Substitutions in an antibody Fv directed at aminoglycoside 6-adenylyltransferase

The target is aminoglycoside 6-adenylyltransferase from the Terrabacteria group, possibly a single domain: MRSEQEMLELIVHTAKDNDHIRAAMINGSRVNPNAQRDIFQDFDIIYFVTDIDSFTNDHTWIERFGEIMILQMPEAMGDPPATNDGHFAYLMQFMDGNRIDLTLFSLAKLSEF

The starting Fv, numbered sequentially along each chain (H: heavy, L: light; target residues take no prefix): VH: EVQLVESGGGLVKPGGSLKLSCTASGFTFSNYEMSWVRQTPEKRLEWVAFIDPDGSDAYYPDTVKGRFTISRDNAENTLYLQMSSLKSEDTAIYYCARESNNAFDYWGLGTTLTVSS VL: DIQMTQSPSSLSASLGGRVTITCKASQDVIIYLAWYQHKPGKGPRLLIHYALLLHPGIPSRFSGSGSGRDYSFSISNLEPEDVATYYCLQTQTASSFGAGTKLELK

Co-folded model of the target and the binder:
Amino acid sequence: MRSEQEMLELIVHTAKDNDHIRAAMINGSRVNPNAQRDIFQDFDIIYFVTDIDSFTNDHTWIERFGEIMILQMPEAMGDPPATNDGHFAYLMQFMDGNRIDLTLFSLAKLSEF
Amino acid sequence: EVQLVESGGGLVKPGGSLKLSCTASGFTFSNYEMSWVRQTPEKRLEWVAFIDPDGSDAYYPDTVKGRFTISRDNAENTLYLQMSSLKSEDTAIYYCARESNNAFDYWGLGTTLTVSS
Amino acid sequence: DIQMTQSPSSLSASLGGRVTITCKASQDVIIYLAWYQHKPGKGPRLLIHYALLLHPGIPSRFSGSGSGRDYSFSISNLEPEDVATYYCLQTQTASSFGAGTKLELK
């Protein structure tokens, strides 16, 4: 099972290395010293991107996050798919027990930056 | 735009009490953890209080635990710091700070507390 | 508690130059580390979070690196508006700041 450090470094470097990713939000406050730590490491992240299609035209880019056991893409599951909402999610359960819930969010939707 | 405006600072004698306020605008206040951070006359920054988004949990360093109480009124978009048993070492500029991405991403301009006889 | 040892306490550099500031943590902070700029009369300004990531709107001449206990922050192409005090902050547990570095221009 990959450590929290290994997972965070992977998430952060992915954002730094891709010019289409302009900002990242990674959930979880550590200021609270009594916060309980999940034995299954769940990472809820948002990448704020210049264009969603550069990611979603080929989903294989997510393989860099590890060996995926279960993948859900809620926006791709509809008939017709909900492809024009300014966001797209990859809900990834990995073989090592880690989980990443990743949302891509269009920069045109940012109100807090 | 995100804005945080602190108020309520002043001059207080040792042993006294004071309540600080911080009004928030430009974001959904009830979605965010909030903190108070102070700058001492020596220019050191010290975290002094944290509160979760719904106000149910609060945390403090040992230096102020039992003397300071953080609270929030989400209907009024206001953060509070009730300070009691004030000491000269509590003299500082007090900042209201919003937490995001395990950092304090927006701060106010601060309000000054002076504790002096 | 996690102590942050920030170095140097002050420095002078020329316009257009480059400076580097370091922070060493007493314990592993797992890239839960931020860098701030602080000018008198203003609130601190977040520059970098998660040790490496620029906060939106921050120029790319600011950079951060490091992991574990050892972190660095650099400013390239120094400008007059960079005169300030800079702080590191760990948020791994019970948040604590470095003592600060005062930057002056020659």

Binding was never measured; every structure and outcome here is a computed prediction.

1. The opening round pairs L:Tyr32Ile with L:Leu52Arg. On the target's helix, the tyrosine hydrogen-bonds to Glu4 and touches Leu8, while the leucine rests against Val12 and His13. The pair comes out far behind the starting design in the prediction, with no reliable pose. Charge beside Val12 may be unwelcome, but neither substitution is isolated here.

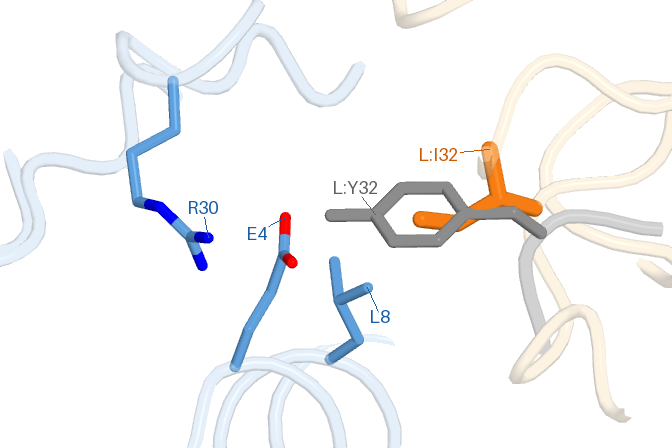
L:Tyr32Ile near Glu4, Leu8 and Arg30, with the old side chain gray, the new one orange and target residues blue. Dashes in these pictures mark polar contacts in a single prediction; some don't hold up in repeat predictions, and the text doesn't count them.

2. H:Phe27Tyr changes a residue with no consistent target contact, and L:Ile31Leu one that lies against Leu8, Glu9 and Val12. By the model, this design is more likely to bind, and it becomes the incumbent. L:Leu31 keeps Glu9 and Val12, L:Tyr50 picks up Leu8, and L:Pro56 reaches Met25. The differently branched side chain may reseat the light chain, although H:Tyr27, still without contacts, could contribute.

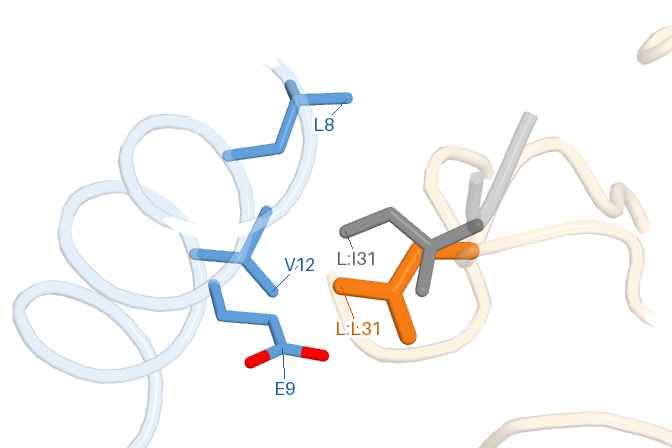
L:Ile31Leu with Leu8, Glu9 and Val12.

3. H:Asp57Glu lengthens a side chain that has no regular partner, while L:Leu53Tyr replaces one nestled among Val12, Ala24 and Ile26. The prediction puts the variant far behind the incumbent and yields no dependable complex. A rigid, polar-tipped ring may fit poorly between helix and strand, though the glutamate is not ruled out.

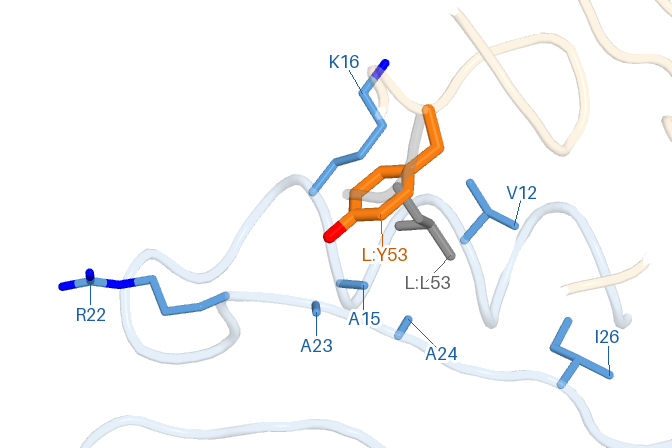
L:Leu53Tyr among Val12, Ala15, Lys16, Ala24 and Ile26.

4. H:Ser100Gly removes a CDR-H3 side chain that makes no lasting contact. The predicted result is about level, and the incumbent stays. The glycine grazes Gly28, H:Glu99 touches Val31, and H:Asn102 bonds to the Arg30 backbone. The serine hydroxyl appears dispensable.

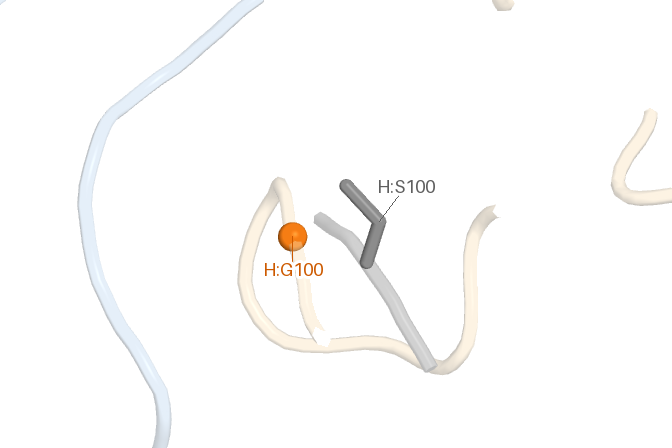
H:Ser100Gly, with no target residue near enough to draw.

5. H:Pro53Lys alters a CDR-H2 residue that does not steadily engage the target. It comes out ahead in the prediction and is carried forward. The lysine finds no stable partner either, but the backbone of H:Tyr60 now hydrogen-bonds to Asn34, and that of L:Ala94 to Arg30. The effect seems indirect, perhaps because losing the proline ring lets the binder settle against the target's loop.

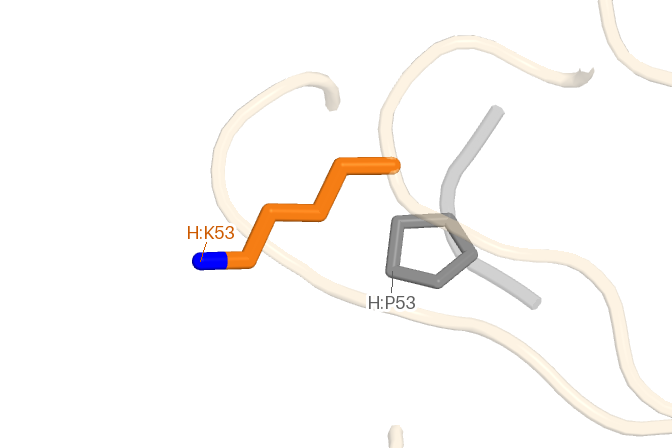
H:Pro53Lys, with no target residue in drawing range.

6. L:Leu31Glu and L:Leu54Tyr come together. The first leucine now touches Leu8, Glu9 and Val12; the second touches Ala23 and makes a main-chain hydrogen bond with Ala24. Binding is far less likely, by the model, which cannot place the Fv with confidence. A carboxylate beside Glu9 and nonpolar side chains is a plausible cause, but the tyrosine's share is unknown.

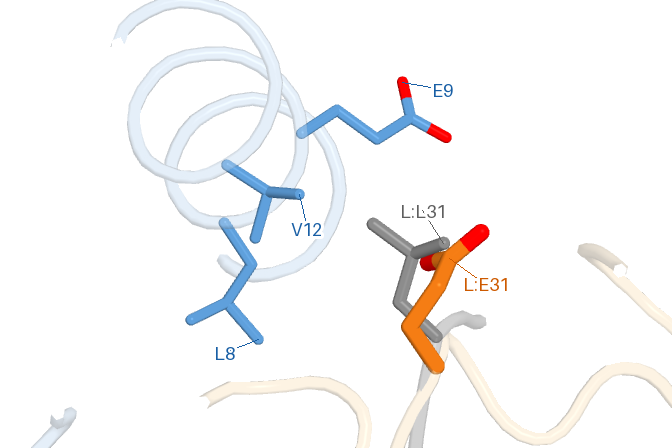
L:Leu31Glu facing Leu8, Glu9 and Val12.

7. L:Tyr32Ile returns alone, replacing a ring that bonds to Glu4 and leans on Leu8 and Arg37. The prediction is essentially unchanged, so the incumbent keeps its tyrosine. Isoleucine retains Leu8, and L:Ile30 moves against Glu4. The hydrogen bond to Glu4 thus seems expendable, which points toward L:Leu52Arg in round 1, although the background differed.

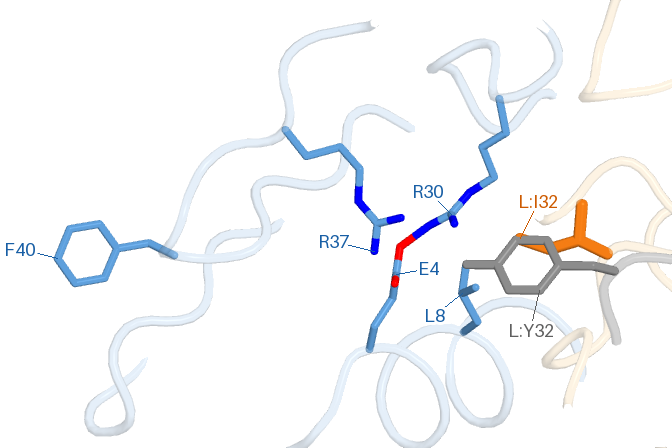
L:Tyr32Ile with Glu4, Leu8, Arg30, Arg37 and Phe40.

8. H:Asn102Tyr replaces an amide that hydrogen-bonds to Arg37, and L:Tyr32Pro the ring touching Glu4, Leu8 and Arg37. This combination falls far behind in the prediction, and its placement is uncertain. Both substitutions disturb partners of Arg37; proline could also distort CDR-L1, and tyrosine could crowd the target's loop.

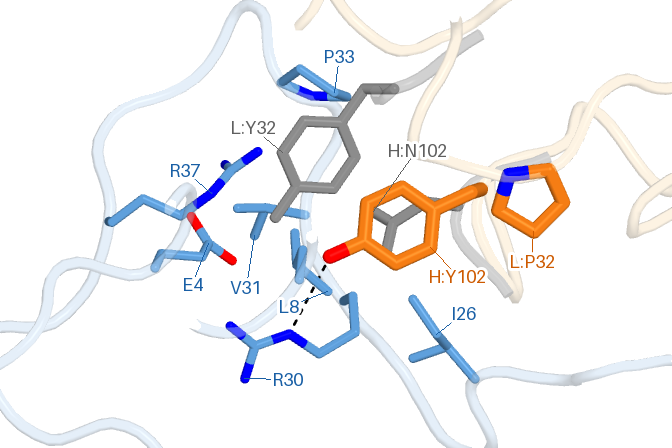
H:Asn102Tyr and L:Tyr32Pro near Glu4, Leu8, Ile26, Arg30 and Arg37.

9. L:Tyr32Lys changes the same neighbour of Glu4, while L:Leu53Trp enlarges the residue touching Val12, Ala24 and Ile26. The model finds the pair less likely to bind. Lysine forms a salt bridge with Glu4, and tryptophan extends to Ile11, Ala15 and Met25, yet heavy-chain hydrogen bonds to Gly28, Ser29 and Asn34 disappear. Local gains may have come at the cost of pulling the Fv away from the loop.

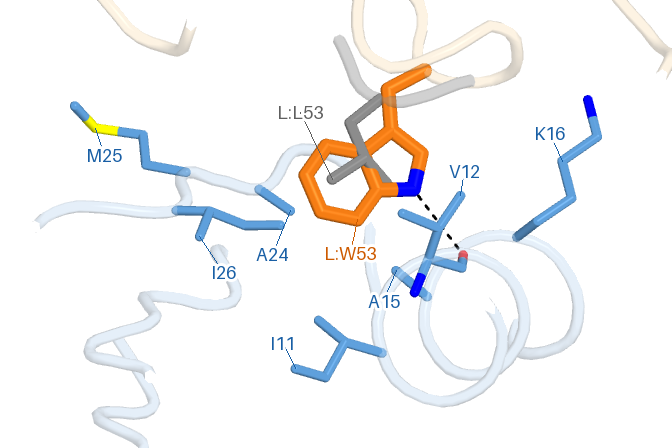
L:Leu53Trp among Ile11, Val12, Ala15, Ala24, Met25 and Ile26.

10. H:Phe50Leu shrinks the ring lying against Arg30, Val31 and Pro33, and L:Leu53Gln puts an amide where leucine meets Val12, Ala24 and Ile26. The variant trails far behind in the prediction, with no trustworthy pose. Each substitution probably weakens a nonpolar patch, and their effects cannot be separated.

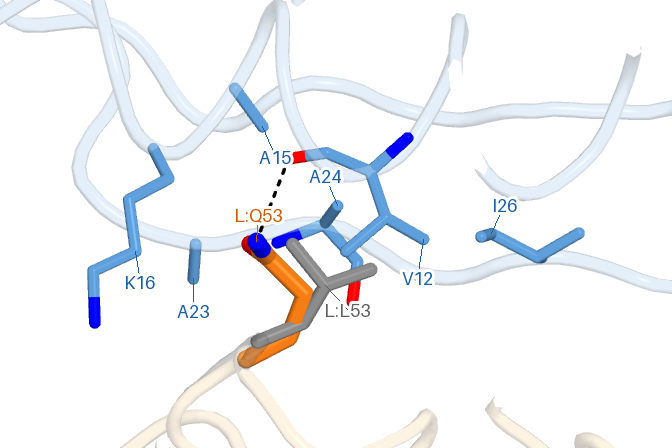
L:Leu53Gln near Val12, Ala15, Ala24 and Ile26.

11. H:Glu99Trp replaces the salt-bridge partner of Arg30. L:Thr91Asp accompanies it, at a residue that touches Arg30 and bonds to Arg37 through its backbone. Together they come out behind in the prediction. Neither new residue holds a contact, and the heavy chain loses its bond to Ser29 and some packing around Pro33. An acid placed elsewhere near the arginines apparently cannot make up for the salt bridge.

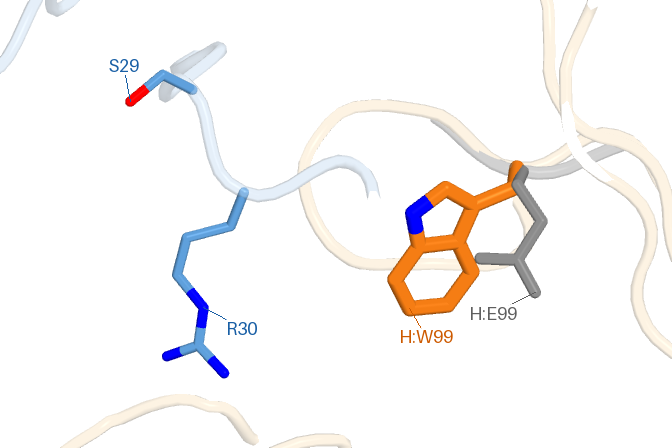
H:Glu99Trp beside Ser29 and Arg30.

12. L:Leu52Phe alters a contact with Val12, His13 and Lys16, and L:Thr93Glu a residue that only brushes Pro33, Asn34 and Ala35. By the model, binding becomes much less likely. Phenylalanine keeps the same partners and glutamate has none, while heavy-chain contacts with Ser29, Pro33 and Asn34 are lost. The loop again seems to loosen, but the contacts do not reveal which substitution is responsible.

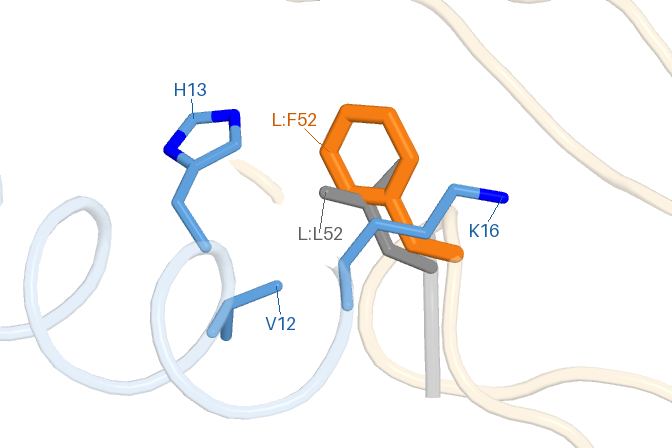
L:Leu52Phe against Val12, His13 and Lys16.

13. L:His49Leu changes a framework residue that touches Met25 and bonds to the Ala24 backbone; L:Leu54Trp enlarges the residue adjoining Ala23 and Ala24. The design comes out ahead in the prediction and becomes the incumbent. L:Leu49 only skims the strand, while L:Trp54 preserves the Ala23 contact and the main-chain bond to Ala24. L:Tyr50 gains Val12, L:Leu53 exchanges Ile26 for Ala15, and the L:Leu52 backbone bonds to Lys16, suggesting that CDR-L2 sits more snugly against the helix.

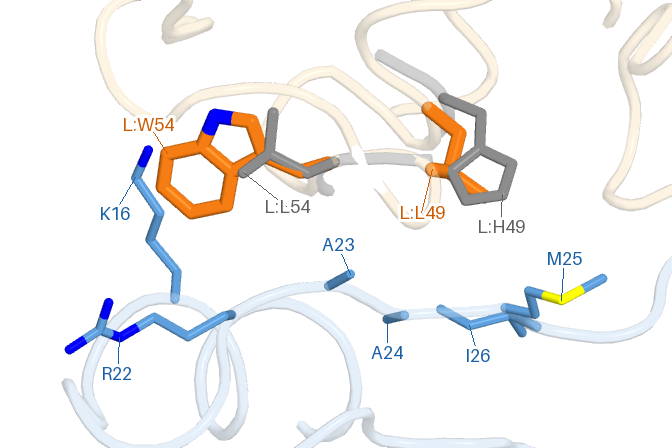
L:Leu54Trp and L:His49Leu with Lys16 and Arg22 through Ile26.

14. H:Asn102Val removes the amide that touches Gly28 and hydrogen-bonds to Arg37. The model rates it less likely to bind. Valine contacts Ile26 instead, and neighbouring H:Asn101 loses Met25 and its bond to the Ile26 backbone. New contacts with Ser29 and Arg30 evidently do not compensate. A small polar side chain probably helps position CDR-H3, consistent with round 8.

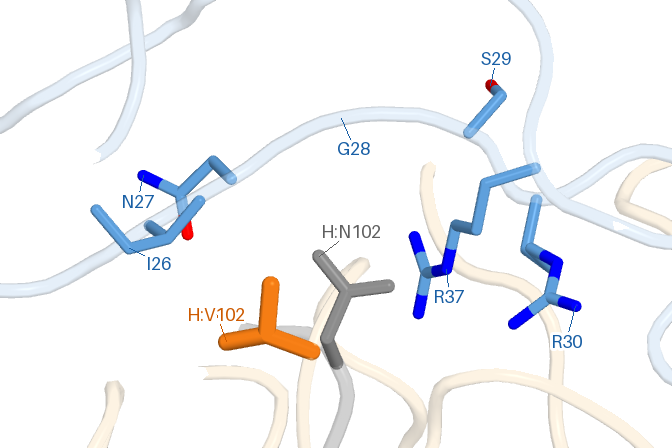
H:Asn102Val near Ile26, Gly28, Arg30 and Arg37.

15. L:Ile30Leu reshapes a contact with Gln5, and L:Leu53Gly deletes the side chain now touching Val12, Ala15, Lys16 and Ala24. The prediction places this design far behind, without a credible binding mode. Emptying a hydrophobic site is the likelier cause, although the conservative substitution is not tested alone.

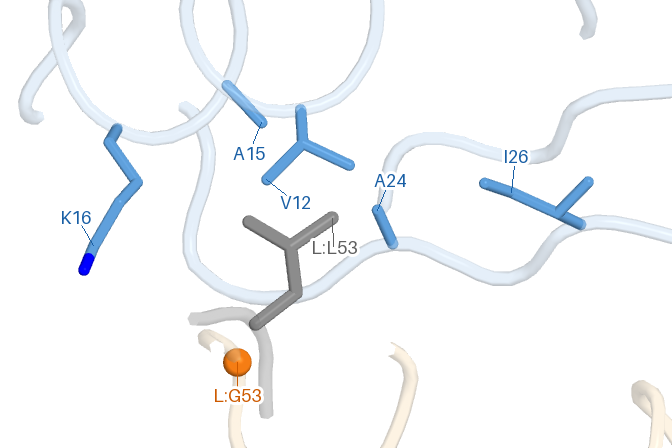
L:Leu53Gly amid Val12, Ala15, Lys16, Ala24 and Ile26.

16. L:Trp54Leu restores the original residue where tryptophan touches Ala23 and pairs with the Ala24 backbone. It comes out behind in the prediction. The leucine has no persistent contact, and the Lys16 bond of L:Leu52, the Ala24 contact of L:Leu53 and the Met25 contact of L:Pro56 all go. Tryptophan therefore seems to hold CDR-L2 in place, at least alongside L:Leu49, since leucine did reach the strand when L:His49 was present.

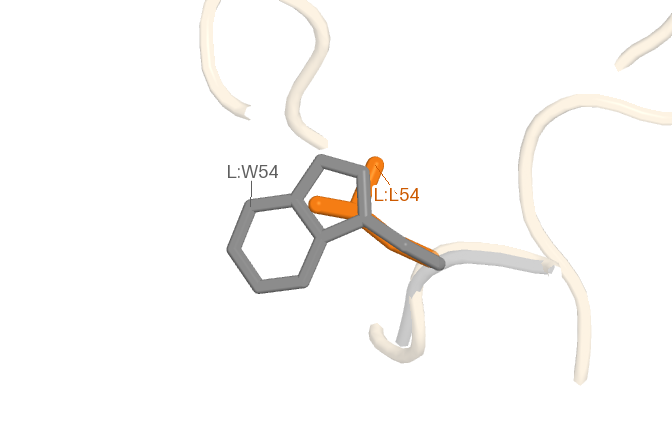
L:Trp54Leu, with the old binder laid onto the new pose and no target residue close enough to draw.

The best design is the incumbent from round 13, carrying H:Phe27Tyr, H:Pro53Lys, L:Ile31Leu, L:His49Leu and L:Leu54Trp. It comes out far ahead of the start in the prediction, and its interface is modelled with confidence: VH: EVQLVESGGGLVKPGGSLKLSCTASGYTFSNYEMSWVRQTPEKRLEWVAFIDKDGSDAYYPDTVKGRFTISRDNAENTLYLQMSSLKSEDTAIYYCARESNNAFDYWGLGTTLTVSS VL: DIQMTQSPSSLSASLGGRVTITCKASQDVILYLAWYQHKPGKGPRLLILYALLWHPGIPSRFSGSGSGRDYSFSISNLEPEDVATYYCLQTQTASSFGAGTKLELK

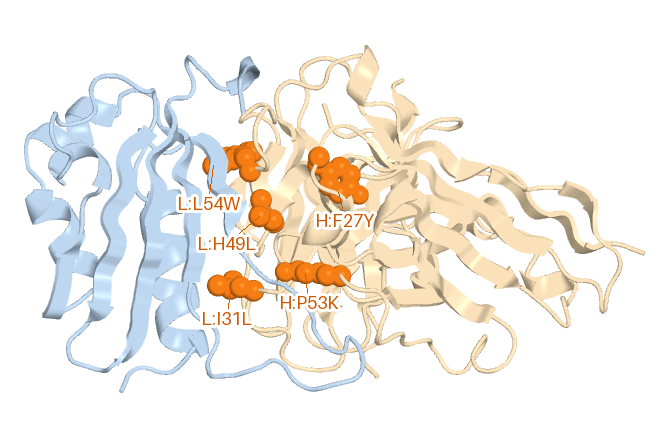
The final complex, with the target pale blue, the binder pale orange and side chains that differ from the start as orange spheres.

The predictions favor a binder that holds the target's helix, strand and loop together. Around Leu8, Val12 and Ala15, they favor leucine at L:31, L:52 and L:53, beside L:Tyr50. Every design replacing L:Leu53 falls behind, as do those placing charge at L:31 or L:52, though always with a second substitution. L:32 accepts tyrosine or isoleucine.

Along the strand, the favored arrangement uses tryptophan at L:54, with hydrogen bonds to the backbone of Ala24 and Ile26. The loop is best served by an acid at H:99 for Arg30, asparagine at H:102 for Arg37, aromatic residues at H:47, H:50 and H:59 around Pro33, and lysine over proline at H:53. The predictions argue against removing the polar partners of these arginines, and against adding helix contacts at the expense of the loop.